The target is a bacterial toxin of the HicA family, part of a toxin–antitoxin addiction module. The binder is an antibody Fv.

Target sequence: MKFRQVIEILNEYNITFLRNGKGSHKIYEGTHSGRTWMVVLSYDQLGDDAPKGTLDSIKRQSGIPKRRFRQ

Starting design: VH: QVQLVESGPEMRKPGESLKISCKTSGYSFSSSQIAWVRQLPGKGLQWMGIISPKGINRRYHPSVQGHVTMSTDSSLTTAYLQWSSLKASDTGIYYCARGDVLSPPKPFFDSWGQGTLVTVSS VL: DIQLTQSPDSLAVSLGERATINCKSSQSLSLKDSDDNALAWYQHKSGQPPKLLFFWASKRYSGVSDRFSGSGSGTDFTLTIDNLQAEDVALYYCQHRSSQLINFGQGTKLEIK

Predicted complex (target, then binder):
């Protein structure tokens, strides 16, 4: 799954770019399902593939149903 | 070329319903949120709300919460703003605006529709 | 809730001169652990949609003239228009976006003196 697709999924759940973090980290934040979620991304280009371990971390940080990331 | 094309001017009486549209093109509909911003007579720009592409997440300014409904149709790449019961005080110009979230991250509105004039009078 | 107050409400400036518009927020717009400030500027001409001028307070949007500059941090922000042209006659708005709310200033009307 490309980081572009990851960010589009985050946007669907109101999780959008907030600020840069340490190093190359990009901090995303938003509110859905009555909670505020924070997701840390690290990518060079939107066309890069998200590694499986990175994608698993994103699923936990975002509170988005895991099935959404398989579509 | 990114375009947001709104539906034409509307004239209504108080208590009537209305649904206006914002047809988007020139970008991936899933890559942005759509905001609605109005300008009432003699007033400045007022943010009304913002909606995600699938319509799953909607946020309204408190002043219009419960008075308007936002929705989307992803297959038509279109966002909607809807009143079940218009008031004379709803007279104004209604803009849709795009907030691109991909590259570079721009949490501000970089593209706007031409505006829809809504006139509500007896 | 964050309020944005612009000053002045209206201003008239001679062609070729400098126009200065201020925006003050009720709370700091600085982002945690960042130099970025969550503020944008828009130009709104009669009969046209608003146009984005600056985001993150000072980052110029594509196609915006070098005569415009945005500056400031924390609670105090400035839009400056050098060498004023007739085409710059418009309403100008500052805007803040958080993860929860989006607010505009009341606007500043710029006219030719």
């Amino acid at each position: 799954m490309k980081f572009r697709q990851v960010i589009e999924i985050l946007n669907e759940y109101n999780i959008t770019f907030l600020r840069n973090g340490k190093g190359s980290h990009k901090i995303y934040e938003g509110t859905h399902s009555g909670r505020t979620w924070m997701v840390v991304l690290s990518y060079d280009q939107l066309g890069d593939d998200a590694p499986k371990g990175t994608l698993d971390s994103i699923k936990r940080q975002s509170g988005i149903p895991k099935r959404r990331f398989r579509q | 070329q990114v375009q947001l094309v709104e539906s034409g001017p509307e004239m209504r009486k108080p208590g009537e319903s209305l649904k206006i549209s914002c047809k988007t093109s020139g970008y991936s509909f899933s890559s942005s949120q759509i905001a609605w911003v109005r300008q009432l007579p003699g007033k400045g720009l007022q943010w009304m709300g913002i909606i995600s592409p699938k319509g799953i997440n909607r946020r309204y300014h408190p002043s219009v919460q419960g008075h308007v409904t936002m929705s989307t149709d992803s297959s038509l790449t279109t966002a909607y703003l809807q009143w079940s019961s218009l008031k004379a005080s709803d007279t104004g110009i209604y803009y849709c605006a795009r907030g691109d979230v991909l590259s570079p991250p721009k949490p501000f509105f970089d593209s706007w529709g031409q505006g829809t004039l809504v006139t509500v009078s007896s | 809730d964050i309020q944005l107050t612009q000053s002045p409400d209206s201003l008239a400036v001679s062609l070729g001169e400098r126009a200065t518009i201020n925006c003050k927020s009720s709370q700091s717009l600085s982002l945690k652990d960042s130099d970025d400030n969550a503020l944008a500027w828009y130009q709104h001409k009669s009969g046209q949609p608003p146009k984005l001028l600056f985001f993150w307070a000072s980052k110029r949007y594509s196609g915006v003239s070098d005569r415009f500059s945005g500056s400031g941090s924390g609670t105090d922000f400035t839009l400056t228009i050098d060498n004023l042209q007739a085409e710059d006659v418009a309403l100008y708005y500052c805007q803040h976006r958080s993860s929860q709310l989006i607010n505009f200033g009341q606007g500043t009307k710029l006219e030719i003196k």

The site spans a helix carrying Arg4, Ile7, Glu8, Asn11, Glu12 and Tyr13, a loop at Asn14, and a strand carrying Thr16, Phe17 and Arg19. At the start, the heavy chain covers the helix and loop, while the light chain mainly meets the strand. Binder residues carry H: or L:, and unprefixed residues belong to the target. Numbering runs sequentially along each chain.

All structures and effects on binding here are computed estimates, not measurements. Each step modifies the baseline, the best design so far.

## Step 1: CDR-L3

Problem: L:Arg97 grazes Thr16, and L:Ser99 grazes Asn14 and Glu29. What happens to binding if we introduce L:R97K and L:S99F?

Solution: Predicted binding decreases, and the binder can no longer be placed reliably. Such faint contacts do not explain the loss, and either swap could be responsible. The baseline stays.

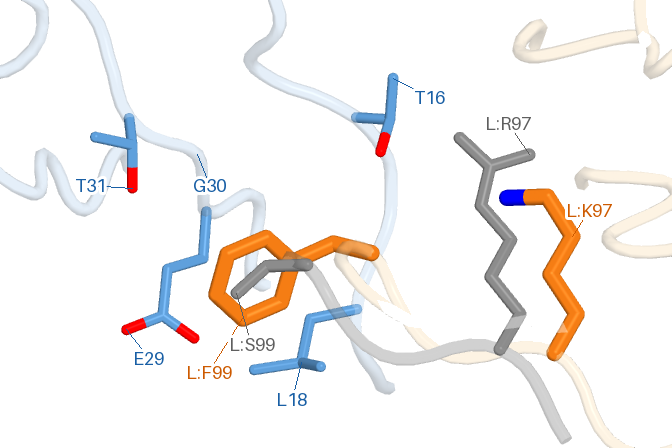
L:R97K and L:S99F near Thr16, Glu29 and Thr31, with old side chains gray, new ones orange and target residues blue. Dashes in these pictures mark polar contacts in a single prediction; some don't hold up in repeat predictions, and the text doesn't count them.

## Step 2: H:Pro53 and L:Arg97

Problem: H:Pro53 brushes Asn11, and L:Arg97 brushes Thr16. Do H:P53I and L:R97S favor or disfavor binding?

Solution: The pair is predicted to disfavor it strongly, leaving the pose uncertain. Proline restricts the backbone, so losing it may loosen CDR-H2, although the arginine could matter too. Neither swap is kept.

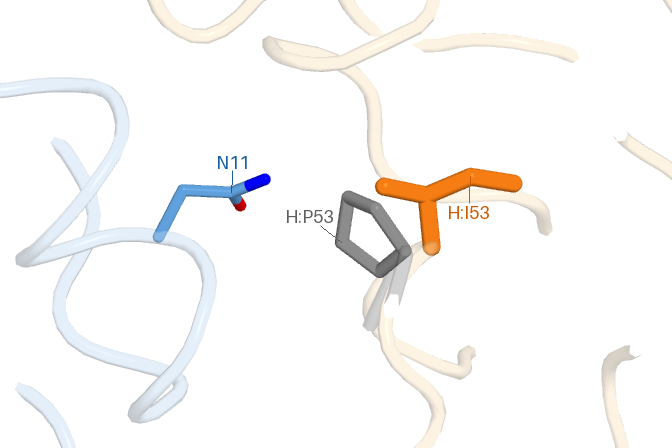
H:P53I beside Asn11.

## Step 3: H:Val101

Problem: In CDR-H3, H:Val101 rests against Asn11. Does H:V101F weaken or strengthen binding?

Solution: It weakens predicted binding, and no dependable pose emerges. A phenyl ring is probably too bulky for the space beside the helix. Valine stays.

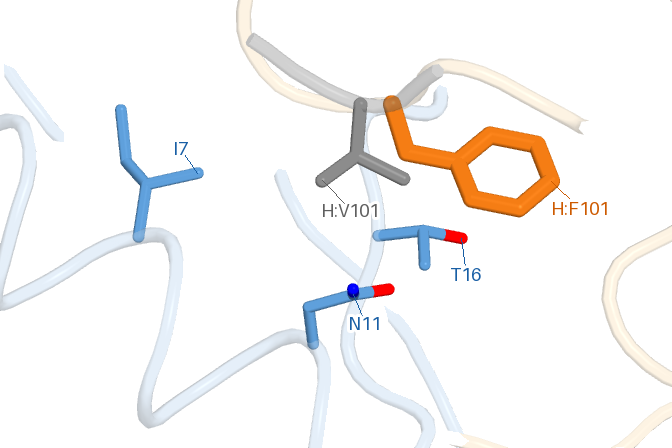
H:V101F among Ile7, Asn11 and Thr16.

## Step 4: H:Leu102 and L:Lys32

Problem: H:Leu102 lies against Arg4 and Ile7. L:Lys32 leans on Arg19 and hydrogen-bonds to it through its own backbone. True or false: with H:L102K and L:K32D, the binder binds less well than the baseline.

Solution: True, it is predicted to bind much less well, and its placement is unclear. Lysine could bring an unwelcome charge to a greasy contact beside Arg4. Aspartate might seem a natural partner for Arg19, but its separate effect is unknown. Both are dropped.

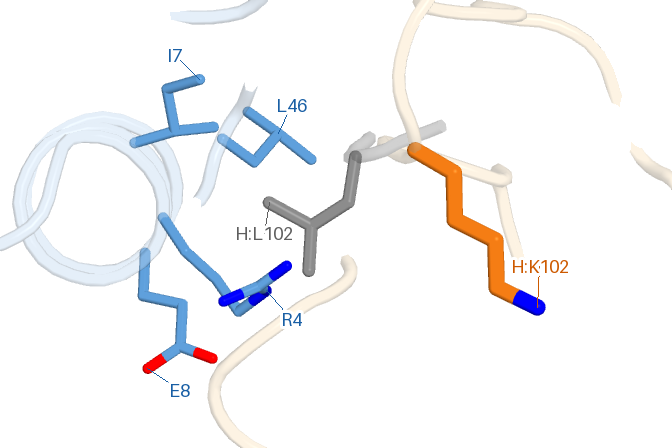
H:L102K near Arg4, Ile7 and Leu46.

## Step 5: H:Ser28 and H:Asn57

Problem: H:Ser28 only skims Glu8. H:Asn57 hydrogen-bonds to the Glu12 backbone and touches Tyr13 and Asn14. Would you expect H:S28R and H:N57H to help engagement?

Solution: Yes, they are predicted to help, and both enter the baseline. H:Arg28 forms a salt bridge with Glu8 and lies along Arg4 despite their like charges. H:His57 keeps only the Asn14 contact, while the backbones of H:Gly55 and H:Ile56 now hydrogen-bond to Glu12. The salt bridge is a plausible source of the gain, but neither swap is isolated.

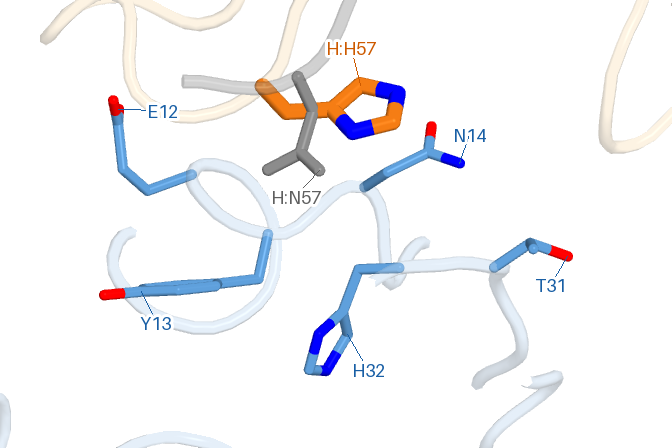
H:N57H near Glu12, Tyr13 and Asn14.

## Step 6: L:Leu31

Problem: In this baseline, L:Leu31 makes only glancing contact with Leu18. What happens to binding with L:L31R?

Solution: Predicted binding stays about level. The arginine hydrogen-bonds to the Leu18 backbone, but a bond at the rim may do little more than replace one to water. Leucine remains.

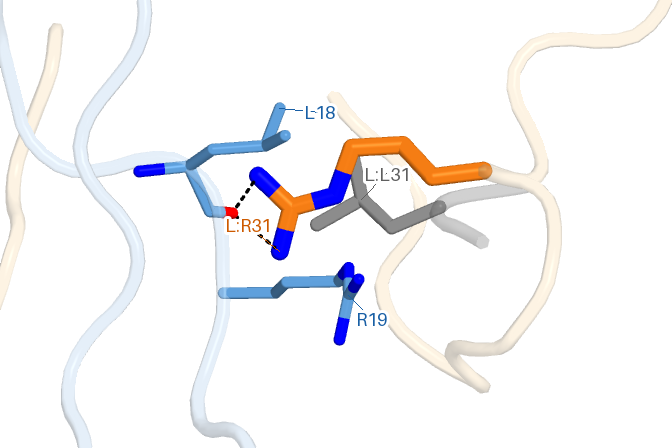
L:L31R beside Leu18 and Arg19.

## Step 7: H:Gln33 and H:Val101

Problem: H:Gln33 currently hydrogen-bonds to Asn11, which H:Val101 also touches. Do H:Q33Y and H:V101T favor or disfavor binding?

Solution: They heavily disfavor predicted binding, and the pose becomes unreliable. Tyrosine may crowd a spot suited to an amide, while threonine puts a hydroxyl where a methyl was. Either could disturb the fit around Asn11, and neither is kept.

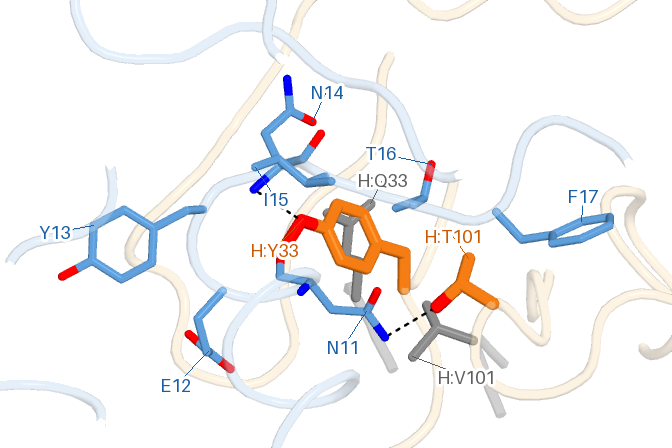
H:Q33Y and H:V101T facing the stretch from Asn11 to Phe17.

## Step 8: H:His57

Problem: H:His57 sits against Asn14. Does H:H57V weaken or strengthen binding?

Solution: It strengthens predicted binding and joins the baseline. Valine touches Tyr13, Asn14 and His32, suggesting that a compact, nonpolar side chain fits this nook better. Elsewhere, H:Pro53 settles against Asn11, H:Lys54 forms a salt bridge with Glu12, and L:Gln100 hydrogen-bonds to Thr31. Some hydrogen bonds to Asn11 and Glu12 disappear without cancelling the gain.

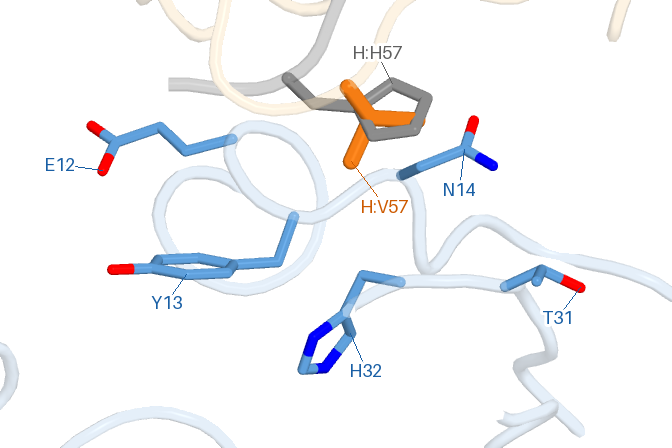
H:H57V among Tyr13, Asn14 and His32.

## Step 9: H:Pro53 and H:Ser103

Problem: H:Pro53 now rests on Asn11, and H:Ser103 just reaches Leu46. True or false: with H:P53T and H:S103F, the binder binds less well than the baseline.

Solution: True, and the predicted loss is large. Threonine only grazes Asn11, and phenylalanine finds no lasting partner. As in step 2, proline may be needed to shape the loop, though it is again not changed alone. The baseline holds.

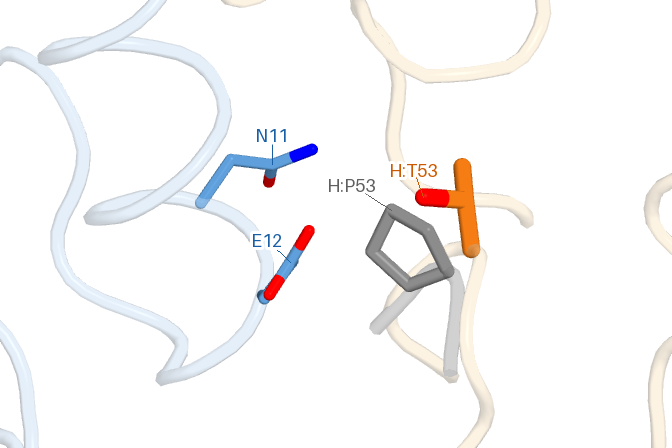
H:P53T near Asn11 and Glu12.

## Step 10: H:Ser52 and H:Leu102

Problem: H:Ser52 sits against Glu12 and hydrogen-bonds to its backbone, while H:Leu102 covers Arg4 and Ile7. Would you expect H:S52R and H:L102E to help engagement?

Solution: No, they are predicted to hinder it severely, with no trustworthy pose. Each offers an opposite charge to a nearby target residue, but probably sacrifices a close fit in doing so. Both are discarded.

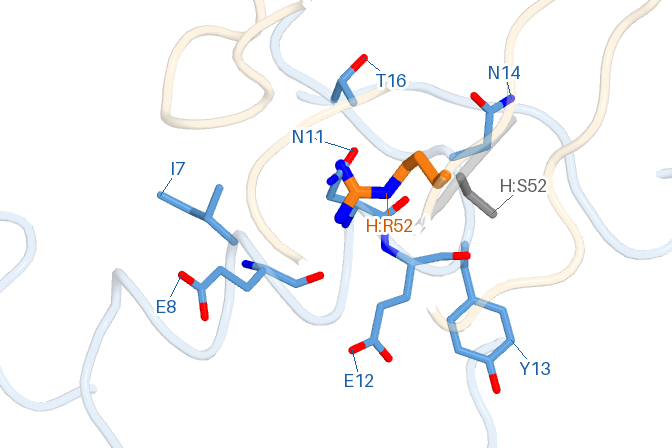
H:S52R near Asn11, Glu12 and Asn14, with the variant laid onto the earlier design's pose.

## Step 11: H:Ser31

Problem: H:Ser31 lightly touches Glu8 and Asn11. What happens to binding with H:S31F?

Solution: Predicted binding falls sharply. The ring lies against Arg4 and Glu8, but H:Leu102 loses Arg4, and H:Pro105 gives way to H:Lys106 at Phe17. The added bulk seems to unsettle CDR-H3, so serine stays.

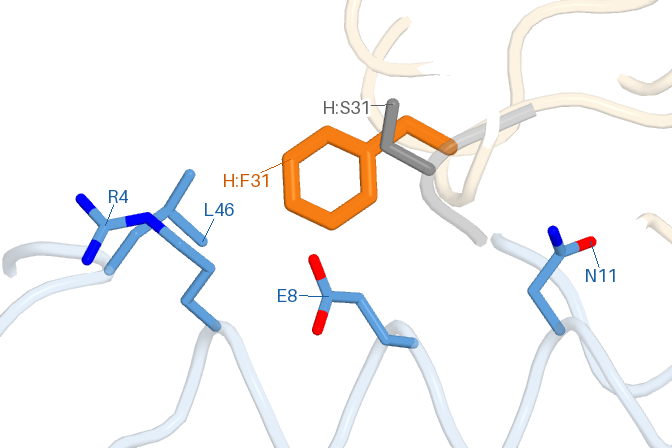
H:S31F near Arg4, Glu8 and Asn11.

## Step 12: H:Val57 and H:Pro105

Problem: H:Val57 nestles among Tyr13, Asn14 and His32, and H:Pro105 rests on Phe17. Do H:V57N and H:P105Y favor or disfavor binding?

Solution: They disfavor predicted binding and are not kept. Asparagine hydrogen-bonds to Asn14 but leaves Tyr13 and His32, and tyrosine makes no consistent contact. H:Gln33 switches from Asn14 to Asn11, while H:Ser30 and H:Ser52 lose hydrogen bonds to the helix. Poorer packing at either swapped position could explain the decline.

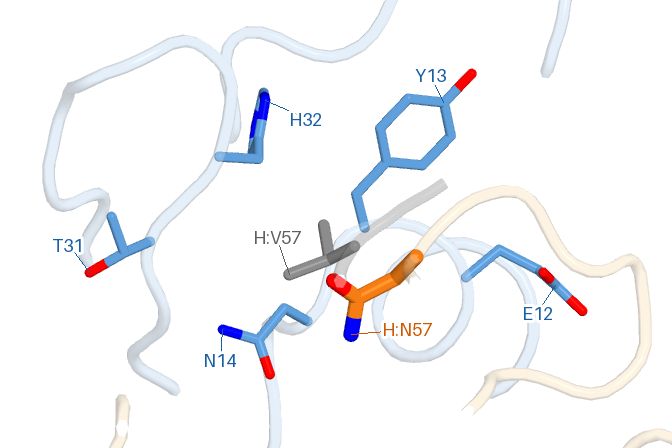
H:V57N among Tyr13, Asn14 and His32.

## Step 13: H:Ile56 and H:Val101

Problem: H:Ile56 lies against Glu12 and Tyr13, and H:Val101 against Asn11. Do H:I56M and H:V101T weaken or strengthen binding?

Solution: They greatly weaken predicted binding, leaving the pose unresolved. H:V101T also appears in step 7, which casts suspicion on a polar group here, but flexible methionine could contribute as well. The baseline is unchanged.

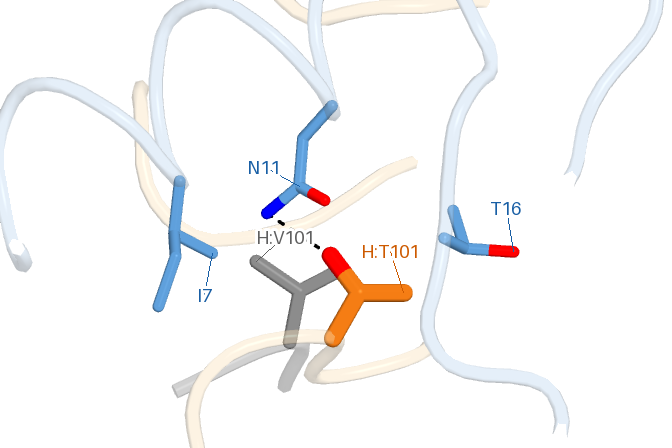
H:V101T among Ile7, Asn11 and Thr16.

## Step 14: H:Ser52

Problem: H:Ser52 touches Glu12 and hydrogen-bonds to its backbone. True or false: with H:S52R alone, the binder binds less well than the baseline.

Solution: True, predicted binding is far poorer, with no reliable placement. Arginine probably cannot fit where a small hydroxyl meets the target backbone, so it is dropped. This swap could account for step 10 by itself, leaving the effect of H:L102E unknown.

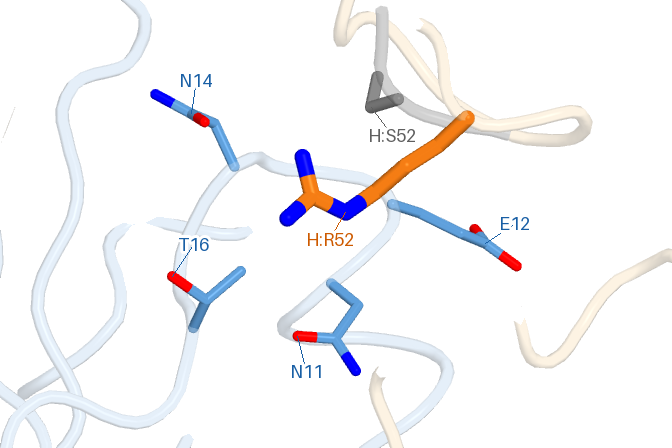
H:S52R near Asn11, Glu12 and Asn14.

## Step 15: H:Ser30 and H:Gln33

Problem: H:Ser30 touches Glu8, and its backbone hydrogen-bonds to Asn11. H:Gln33 hydrogen-bonds to Asn14. Would you expect H:S30T and H:Q33R to help engagement?

Solution: No, they are predicted to hinder it badly, and the pose is in doubt. As in step 7, a larger residue replaces the glutamine and may disrupt its hydrogen bonding, though threonine could share the blame. Neither is kept.

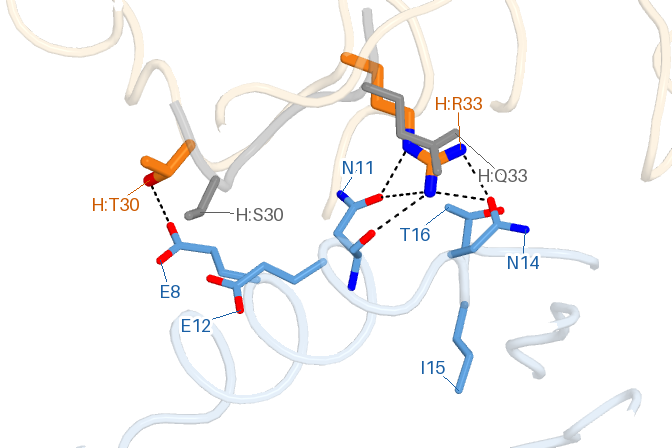
H:S30T and H:Q33R near Glu8, Asn11 and Asn14.

## Step 16: H:Leu102 and L:Lys32

Problem: H:Leu102 contacts Arg4 and Ile7. L:Lys32 lies against like-charged Arg19 and makes a backbone hydrogen bond to it. What happens to binding with H:L102I and L:K32W?

Solution: Predicted binding decreases. Isoleucine keeps Ile7 but trades Arg4 for Leu46. Tryptophan still touches Arg19, without the charge repulsion but also without the hydrogen bond. Either lost contact may matter, and the baseline stands.

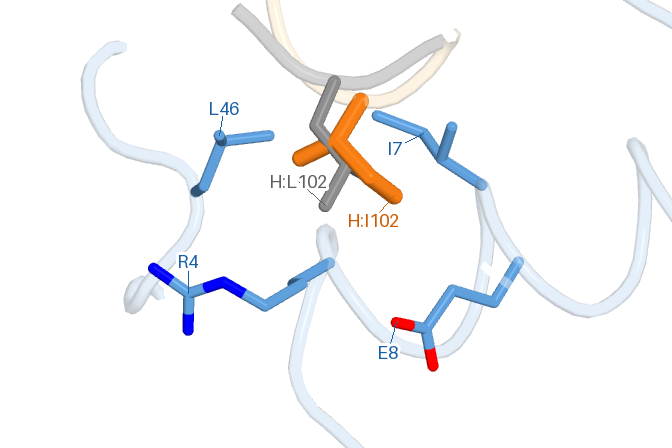
H:L102I among Arg4, Ile7 and Leu46.

## Step 17: H:Ser103

Problem: H:Ser103 makes only slight contact with Leu46. Does H:S103G favor or disfavor binding?

Solution: It disfavors predicted binding. Glycine has no persistent target contact, and H:Pro53 slips off Asn11. So small a contact at position 103 hardly explains the loss, but glycine may make CDR-H3 too flexible. Serine stays.

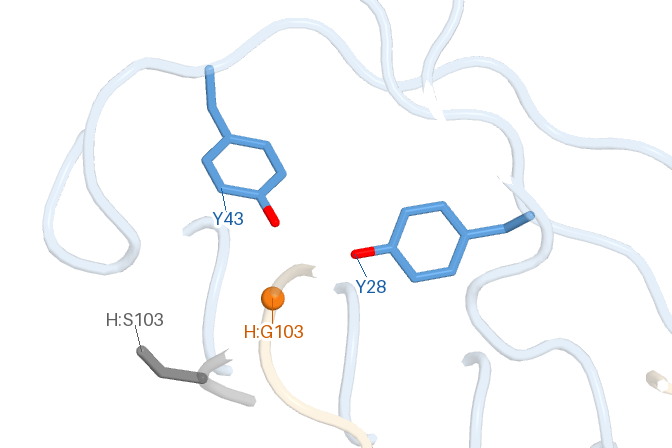
H:S103G with Tyr28 and Tyr43, showing the old binder laid onto the new pose.

## Step 18: H:Ser52 and H:Pro104

Problem: H:Ser52 touches Glu12 and hydrogen-bonds to its backbone, while H:Pro104 has no regular partner on the target. Do H:S52T and H:P104Q weaken or strengthen binding?

Solution: They greatly strengthen predicted binding, and both are kept. Threonine preserves the hydrogen bond and adds contact with Asn14. Glutamine lies against Phe17, and H:Gln33 regains its bond to Asn11. Unlike arginine, threonine probably fills spare room without crowding, but the credit cannot be divided between the swaps.

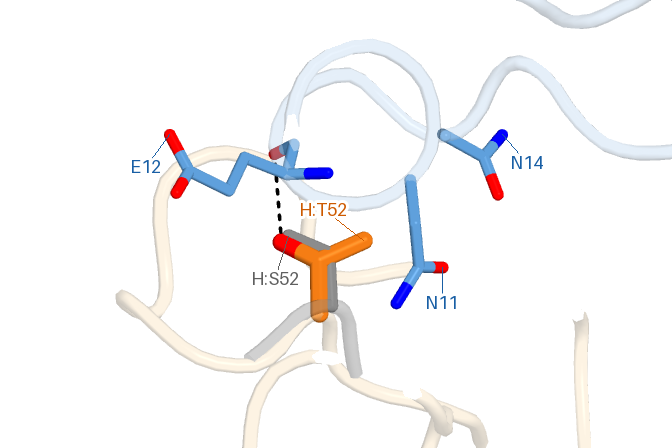
H:S52T beside Asn11, Glu12 and Asn14.

## What the target wants

The best design is the one from step 18, carrying H:S28R, H:S52T, H:N57V and H:P104Q. It is predicted to bind far better than the start, and its modelled interface is well defined.

Final design: VH: QVQLVESGPEMRKPGESLKISCKTSGYRFSSSQIAWVRQLPGKGLQWMGIITPKGIVRRYHPSVQGHVTMSTDSSLTTAYLQWSSLKASDTGIYYCARGDVLSQPKPFFDSWGQGTLVTVSS VL: DIQLTQSPDSLAVSLGERATINCKSSQSLSLKDSDDNALAWYQHKSGQPPKLLFFWASKRYSGVSDRFSGSGSGTDFTLTIDNLQAEDVALYYCQHRSSQLINFGQGTKLEIK

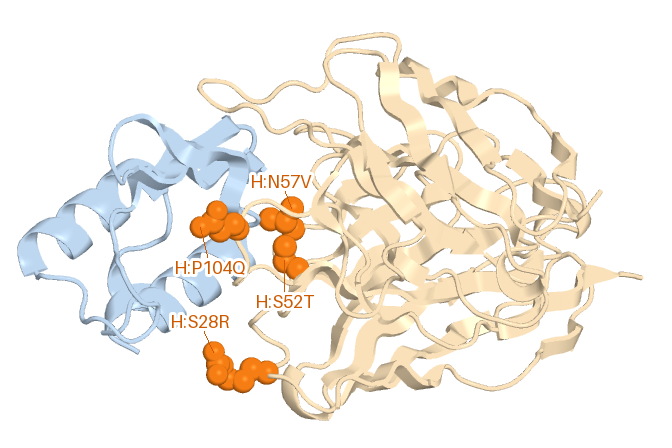
The final complex, with the target pale blue, the binder pale orange and side chains that differ from the start as orange spheres.

The predictions favor a close polar fit along the helix and the adjoining loop. H:Ser30 and H:Ser32 hydrogen-bond to Asn11 through their backbones, and H:Gln33 links Asn11 and Asn14. H:52 suits a small hydroxyl side chain that reaches the Glu12 backbone, with threonine in the best design. The positive charges of H:Arg28 and H:Lys54 pair with Glu8 and Glu12.

Around this core, they favor modest nonpolar side chains: H:Pro53 and H:Val101 at Asn11, H:Ile56 and H:Val57 at Tyr13, and H:Leu102 at Arg4 and Ile7. On the strand, H:Gln104 and L:Trp56 cover Phe17, L:Arg97 hydrogen-bonds to Thr16, and L:Asp33 forms a salt bridge with Arg19.

The clearest things to avoid, by these predictions, are phenylalanine at H:31 or H:101, arginine at H:52 and glycine at H:103. Replacing H:Gln33, H:Pro53, H:Leu102, L:Lys32 or L:Arg97 also looks risky, though that evidence comes only from paired swaps. An added charge or hydrogen bond is worth pursuing mainly where it leaves the existing fit intact.